The starting design is a 67-residue minibinder that lays its fourth strand alongside a strand of its target and rests its first helix on a neighbouring hydrophobic patch. The target is a DSBA-like thioredoxin domain-containing protein from Actinomycetes, or possibly one domain of it.

Target sequence: MRARGFSSGLSCYVHSLLSQGGTLVHIDVWAELSCPWCYLGIRHLRRALAEFPHATQVEVCLHAFLLEAELDHALDVPRKVHRIEDLGESLDEVLAEDARLEKLGRAEGIVFDFDHAIVAPTTSAHRAVAAATDFDLVNDTSCGADTSALKLAEAIGRAYFEMALDISDPDVLIGCAQDIGMPAEYVVEALASSEYASRVFSDFQIGIQMGIGCLPTYLFDRRFVVEDHQTVTALSNILATAYENSGKDL

Starting binder sequence: MSEEEARRELKLALKFFDLAEKVREIKVEERGGDYIFRVYLSDDSIHVIIVYLNPSGRPMLKLRKEN

Folding the sequences together gives this model.
Amino acid sequence: MRARGFSSGLSCYVHSLLSQGGTLVHIDVWAELSCPWCYLGIRHLRRALAEFPHATQVEVCLHAFLLEAELDHALDVPRKVHRIEDLGESLDEVLAEDARLEKLGRAEGIVFDFDHAIVAPTTSAHRAVAAATDFDLVNDTSCGADTSALKLAEAIGRAYFEMALDISDPDVLIGCAQDIGMPAEYVVEALASSEYASRVFSDFQIGIQMGIGCLPTYLFDRRFVVEDHQTVTALSNILATAYENSGKDL
Amino acid sequence: MSEEEARRELKLALKFFDLAEKVREIKVEERGGDYIFRVYLSDDSIHVIIVYLNPSGRPMLKLRKEN
């Protein structure tokens, strides 16, 4: 009921009128906010969109995919230890993956702190991103590289991977919203509302039903599935062909 | 879904992923009603395109790079 008050009938009516000639390419992205490949994938998608001449006609919707859905509190062990001792990954595989991510991150100006990264549930962080999506709808900023949802997902990734912060902590999430210029009350409402909790799990269930086996996973125009992290060049090529084919019955 | 129908869907996927002009050879396998196409490109890379139906019966097109 409170969320309905924020998006009263006038807001929905205005959005409908404004969207009639706008969106030609739609991208759904299933991502985990504590997944470093998703952090890079979102950065790469934003860069591809920033360089794409028709980005204002491209809408990206972020959807939660939970890798540890049963986790209900932050653990007092380092993420690296958790991966080895609890998830069964070998030390050599963990170190090799982290080295690859660190190299790719440096090319993006990202400095991963895998030695201090923690284990935290992500459902609250996903609720904040869902609220950023609603903020984008209210403000008609749901297309392109600089939506509040995309910016918040990156800010949360920076907090988690580069600053080793607990992204289950409401104060951390509020800080991320403030850093991107989104009003903190959107996060406060997201964390107080069962509606946003339901949206997160509904998105996760849809991802399960799609058979998502690796992250991130992109769904272009409701039928073309691209699994795994992609380079900026790969995403730019897909955007161009999706745009060229928009409105065609293929 | 017939193989003929799956090959029409494959044509759409090859266009969408900008692979159509690069194809050297395509091999097909049917598994449980899904069609798994191994697409060998001129640069010797292999892309796997899976054509399957979602629960509502709509054709879906999934790209996996094998190497």

Binder Leu61 and Leu63 pair the strands through backbone hydrogen bonds with target Arg223 and Val225, while binder Phe16 and Phe17 cover the patch around target Phe224. All structures and outcomes here are computed from models of the interface, not measured. Each variant is compared with its parent, the best design up to that point.

The first variant has serine in place of Lys62 and asparagine in place of Arg64. Both original residues form salt bridges with target Glu227, and the lysine also lies against target Val225. With these substitutions, the binder is predicted to underperform the parent by far. No reliable bound arrangement emerges, suggesting that positive charge opposite Glu227 helps locate the strand.

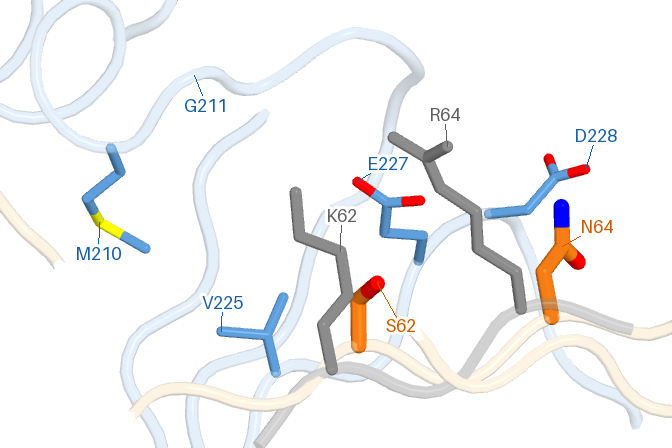
Serine and asparagine in place of Lys62 and Arg64, with old side chains gray, new ones orange and target residues, including Val225 and Glu227, blue. Dashes in these pictures mark polar contacts in a single prediction; the text follows the consensus of the predictions, so the two can differ.

Next come threonine in place of Ile50 and aspartate in place of Asn54, third-strand positions with no steady target contact. This variant's predicted grip is tighter than before, and both substitutions are carried forward. Neither new residue consistently reaches the target, although binder Phe17 now meets target Ile238. Any benefit is probably indirect.

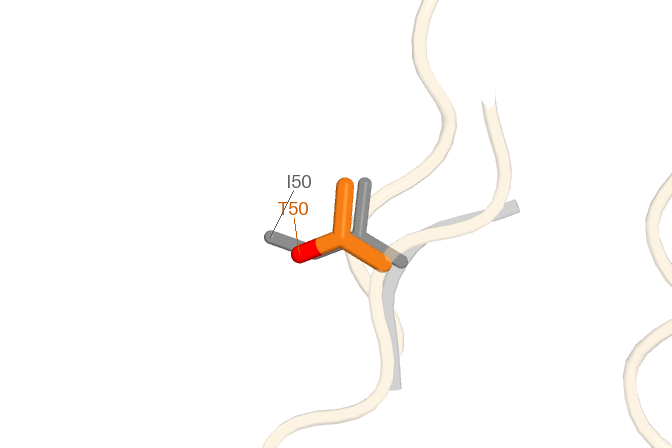
Threonine in place of Ile50, with no target residue near enough to draw.

Another variant puts valine in place of Ala13, which grazes target Phe224, and asparagine in place of Pro59, whose backbone hydrogen-bonds to target Arg223. It loses a great deal of predicted affinity and cannot be placed on the target with confidence. Valine may crowd the helix, or losing proline may loosen the start of the strand.

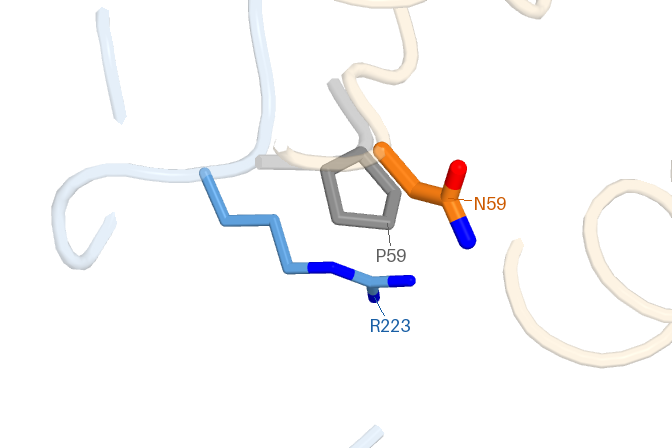
Asparagine in place of Pro59, beside target Arg223.

Now consider alanine in place of Phe16 and arginine in place of Lys62. The phenylalanine touches target Phe220, Phe224, Ile238 and Ala242, while the lysine lies against target Val225 and Glu227. With this pair, the binder is predicted to outbind the parent, and it becomes the new parent.

Ala16 touches target Thr241, and its backbone hydrogen-bonds to target Asn237 and Ile238. Binder Lys15 gains contacts with the same target helix. Arg62 keeps the lysine's packing, forms a salt bridge with Glu227 and hydrogen-bonds to the backbone of target Met210. Removing the ring may let the helices settle together, while arginine offers longer reach and more hydrogen-bond donors. Either could account for the gain.

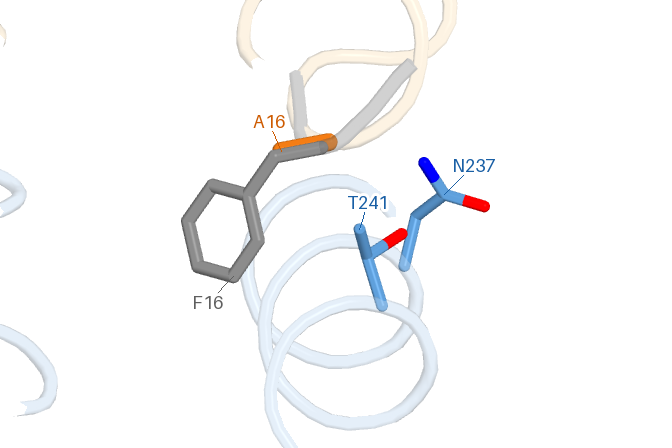
Alanine in place of Phe16 near target Asn237 and Thr241, with the old binder laid onto the new pose.

Asparagine in place of Glu9 changes a helix residue that forms a salt bridge with target Arg223. The variant's modelled grip is looser than before. Asn9 only brushes target Arg223 and Leu250, although binder Pro59 gains contact with Leu250. Since this substitution stands alone, the lost charge pair is the likely cause.

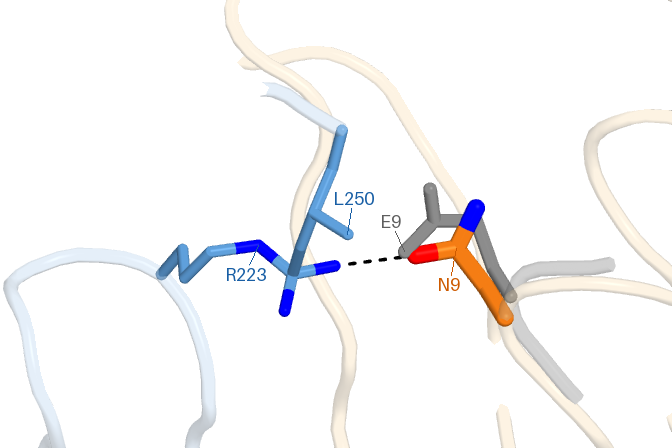
Asparagine in place of Glu9, with target Arg223 and Leu250.

The next variant has tyrosine in place of Lys15 and alanine in place of Arg62. The lysine contacts target Asn237 and Thr241 and pairs with target Glu244; the arginine engages target Met210, Val225 and Glu227. Predicted affinity falls sharply, and no dependable pose remains. Removing salt bridges from helix and strand together plausibly unseats both.

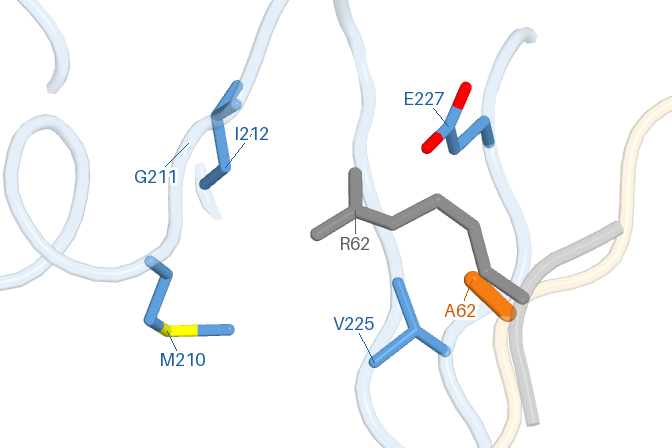
Alanine in place of Arg62, near target Met210, Val225 and Glu227.

Lysine in place of Leu12 is combined with arginine in place of Leu63. Leu12 rests on target Phe224, and the Leu63 backbone pairs with target Val225 and Glu227. So altered, the binder is expected to fall far short of the parent. Its position on the target becomes uncertain, perhaps because long, positive side chains suit the hydrophobic patch beside target Arg223 poorly.

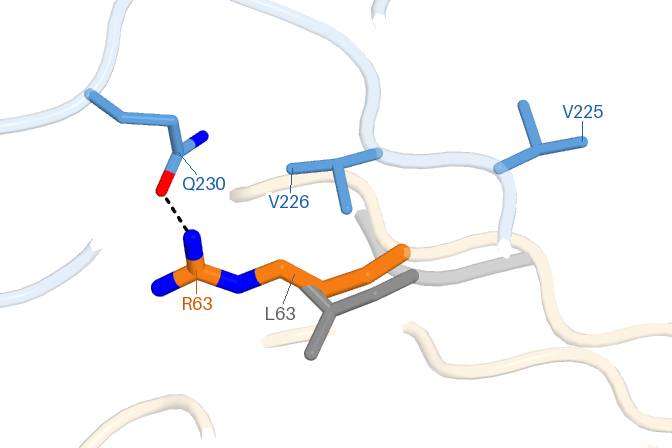
Arginine in place of Leu63, with target Val225, Val226 and Gln230.

Glutamate in place of Pro55 alters a loop residue with no lasting target contact. The variant's computed grip is about as tight as before, and the parent is retained. The glutamate finds no steady partner either, which probably explains the indifference.

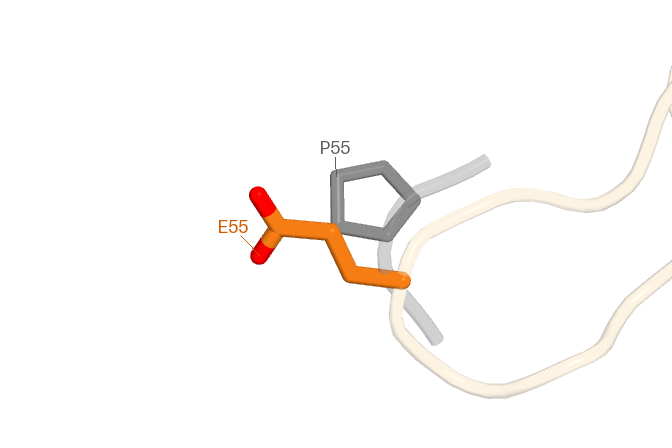
Glutamate in place of Pro55, with no target residue within drawing range.

Take next leucine in place of Lys15 and tryptophan in place of Ala16. Both original residues contact target Asn237 and Thr241, and the lysine pairs with target Glu244. This variant loses predicted affinity. Trp16 spreads over target Phe220, Phe224, Ile238, Thr241 and Ala242, but Leu15 makes no steady contact. The broader hydrophobic packing apparently fails to repay the lost hydrogen bonds and salt bridge.

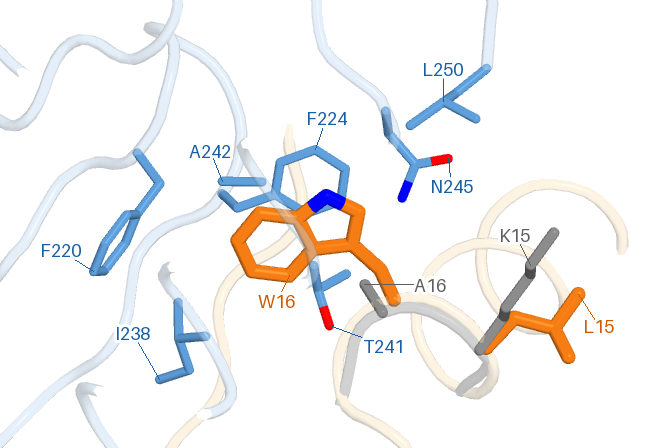
Leucine and tryptophan in place of Lys15 and Ala16 near target Phe220, Phe224 and Thr241, with the old binder laid onto the new pose.

Another variant carries valine in place of Leu12, which touches target Phe224, and arginine in place of Lys15, the partner of target Glu244. With these in place, the binder is predicted to underperform the parent. Val12 still reaches Phe224, but Arg15 merely grazes target Thr241, and binder Ala16 loses its hydrogen bond to target Asn237. Conserving chemical character seems insufficient to preserve the helix's fit.

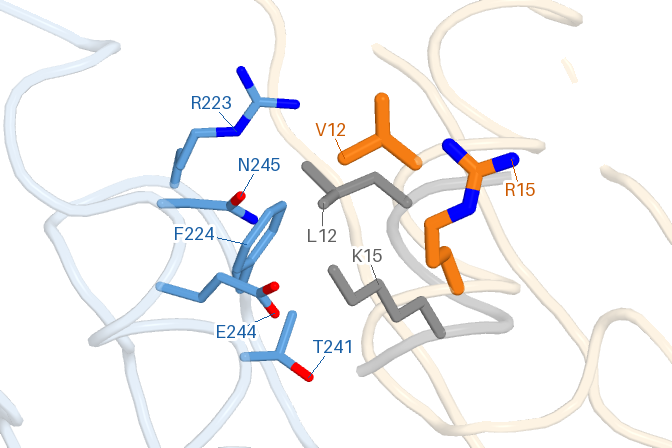
Valine and arginine in place of Leu12 and Lys15, near target Phe224, Thr241 and Glu244.

Arginine in place of Leu12 and methionine in place of Phe17 change the residues lying on target Phe224 and on target Val226 and Ile238, respectively. The predicted grip is far looser than before. Met17 keeps only Ile238, Arg12 sits near the like charge of target Arg223, and binder Lys15 loses its hold on the target helix. Repulsion and thinner packing may both contribute.

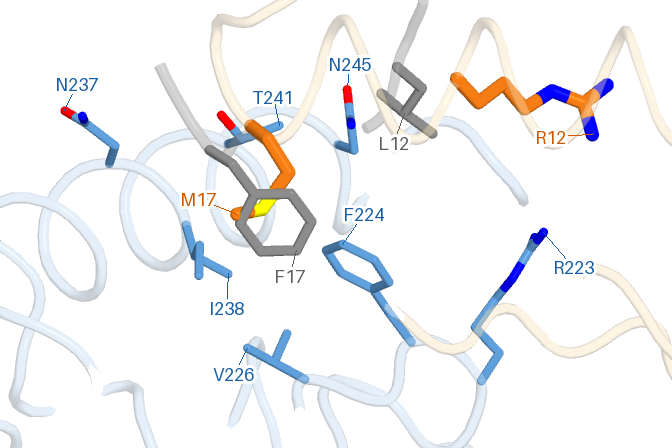
Arginine and methionine in place of Leu12 and Phe17, near target Arg223, Phe224, Val226 and Ile238.

Glycine in place of Ala13 and aspartate in place of Ser56 alter helix and loop positions that lack steady target contacts in the parent. The variant gains predicted affinity, and both substitutions are kept. Neither new residue engages the target consistently. Binder Leu12 picks up target Arg223 and Asn245, but binder Leu63 loses its backbone bond to target Glu227, and binder Arg58 nears the like charge of target Arg222. These mixed changes do not clearly explain the gain.

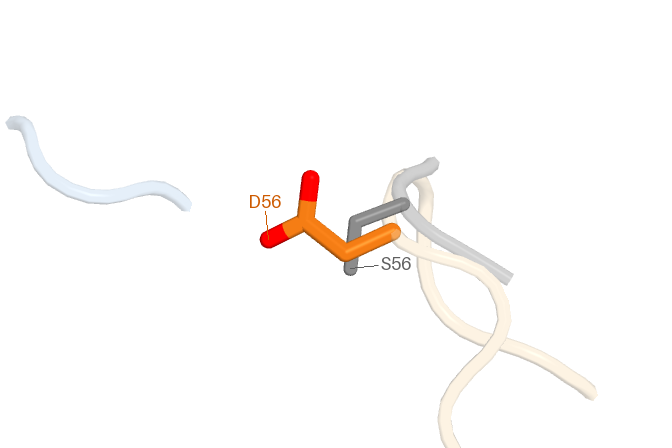
Aspartate in place of Ser56, with the old binder laid onto the new pose and no target residue close enough to show.

Next are leucine in place of Asp18, a loop residue that brushes target Asn237, and glutamine in place of Met60, which lies against target Arg222 and Arg223. With both present, the binder is predicted to trail the parent badly. Leu18 has no steady contact, while Gln60 hydrogen-bonds to the Arg222 backbone and touches target Arg223 and Val225. Binder Arg64 gains a salt bridge, but binder Asp34 loses its own with target Arg4, and the binder helix sheds some packing. These losses may outweigh the additions.

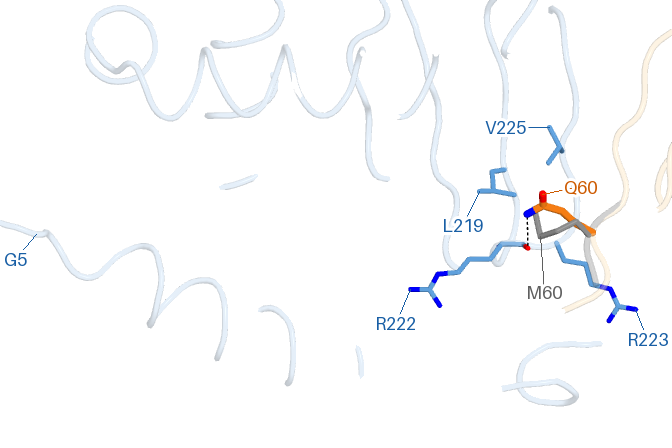
Glutamine in place of Met60, near target Arg222, Arg223 and Val225.

Aspartate in place of Met60 is paired with tyrosine in place of Leu63. The methionine rests on target Arg222 and Arg223, and the leucine's backbone bonds to target Val225. This variant loses much of its computed affinity, leaving no trustworthy pose. Although aspartate complements arginine in charge, it may be too short to replace methionine's packing; tyrosine's bulk could also be responsible.

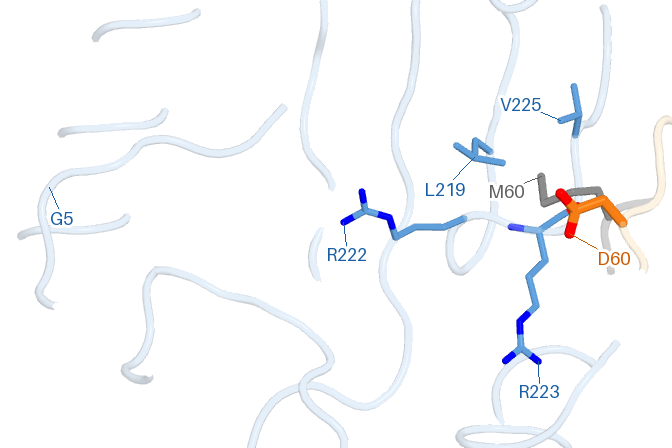
Aspartate in place of Met60, near target Leu219, Arg222 and Arg223.

Methionine in place of Ala16 is tried alone. In this parent, the alanine touches target Phe224 and Thr241, and its backbone bonds to target Asn237. The variant's predicted grip is tighter than before, making it the new parent. Met16 keeps those contacts and adds target Ala242. Binder Pro59 and Leu63 regain backbone bonds to target Arg223 and Glu227, though binder Leu12 and Phe17 lose some packing. A flexible side chain probably fills space that alanine leaves empty, without the bulk of a ring.

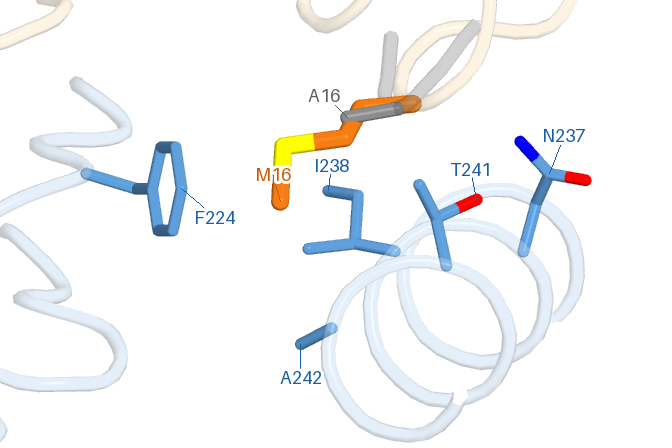
Methionine in place of Ala16, near target Phe224, Asn237, Thr241 and Ala242.

The following variant has aspartate in place of Tyr52, which leans on target Arg2, and valine in place of Leu63, whose backbone pairs with target Val225 and Glu227. With these substitutions, the binder is expected to underperform the parent greatly. Asp52 has no steady contact, and Val63 pairs only with Val225. Binder Asp34, Arg58 and Pro59 lose polar links to target Arg2, Asp221 and Arg223, respectively, suggesting a disturbance that spreads along the sheet.

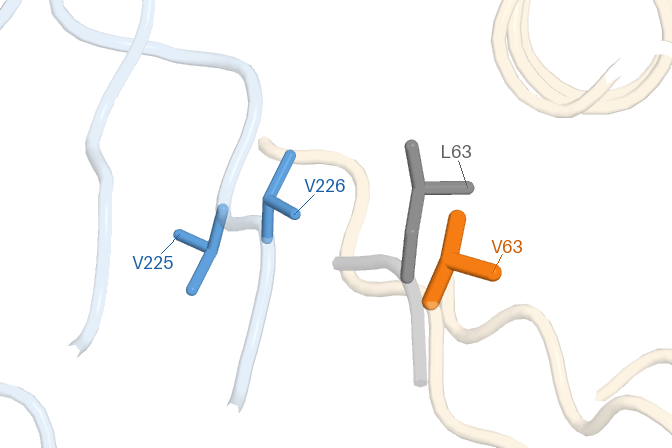
Valine in place of Leu63, beside target Val225 and Val226.

Now take valine in place of Met16 and aspartate in place of Leu63. The methionine contacts target Phe224, Asn237, Thr241 and Ala242, and the leucine pairs with target Val225 and Glu227. The variant gains predicted affinity and becomes the parent.

Val16 nestles against target Phe224, Ala242 and Asn245 and bonds through its backbone to Thr241, while Asp63 preserves the strand pairing. Binder Phe17 gains target Phe224 and Val225, and binder Asp18 hydrogen-bonds to Asn237, although binder Lys15 lets go of target Asn237, Thr241 and Glu244. The helix may have reseated around the compact valine, but neither substitution can be credited alone.

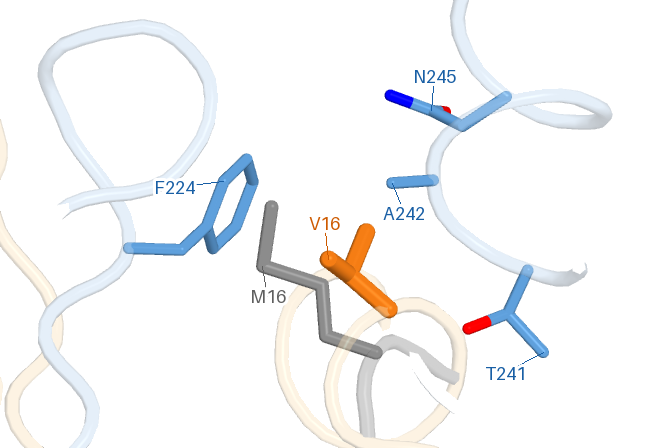
Valine in place of Met16 near target Phe224, Thr241, Ala242 and Asn245, with the old binder laid onto the new pose.

Leucine in place of Pro59 comes with tyrosine in place of Leu61. Both original backbones bond to target Arg223, and Leu61 also pairs with target Val225 and touches target Phe224. The modelled grip is far looser than before. Tyr61 keeps these contacts, but Leu59 only skims Arg223, and binder Val16 loses target Thr241 and Ala242. Despite new contacts from binder Phe17, Arg62 and Arg64, the altered strand may no longer support the helix's fit.

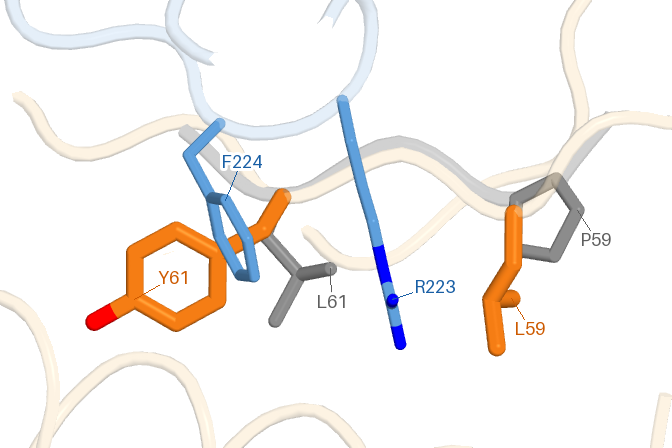
Leucine and tyrosine in place of Pro59 and Leu61, with target Arg223 and Phe224.

The best design overall therefore carries Gly13, Val16, Thr50, Asp54, Asp56, Arg62 and Asp63. It is predicted to bind far better than the starting design, with a confidently modelled interface.

Final binder sequence: MSEEEARRELKLGLKVFDLAEKVREIKVEERGGDYIFRVYLSDDSIHVITVYLDPDGRPMLRDRKEN

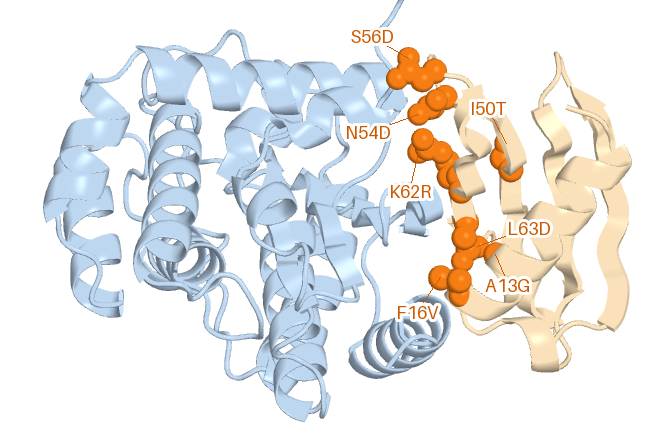
The whole final complex, with the target pale blue, the binder pale orange and side chains that differ from the start as orange spheres.

For this target, the predictions favor a binder strand whose backbone at positions 61 and 63 pairs with target Arg223, Val225 and Glu227. Along it they favor proline at 59, methionine at 60 against Arg223, leucine at 61 and a long, positive side chain at 62 facing Glu227. Position 63 accepts leucine or aspartate. On the binder helix, they favor glutamate at 9 opposite Arg223, with Leu12, Phe17 and a nonaromatic hydrophobic residue at 16 gathered around target Phe224. Lysine at 15 is favored too, though its salt bridge appears dispensable. At the edges, binder Asp18 bonds to target Asn237, and binder residues 54 to 56 settle against target Arg4, Gly5 and Phe6.

The predictions disfavor removing the charge at binder position 9 or 62, adding positive charge at 12, placing a large ring at 16, or replacing Pro59 or Met60. Apart from the value of Glu9 and the preference for methionine over alanine at 16, these lessons come from paired substitutions, so each position's share remains an inference.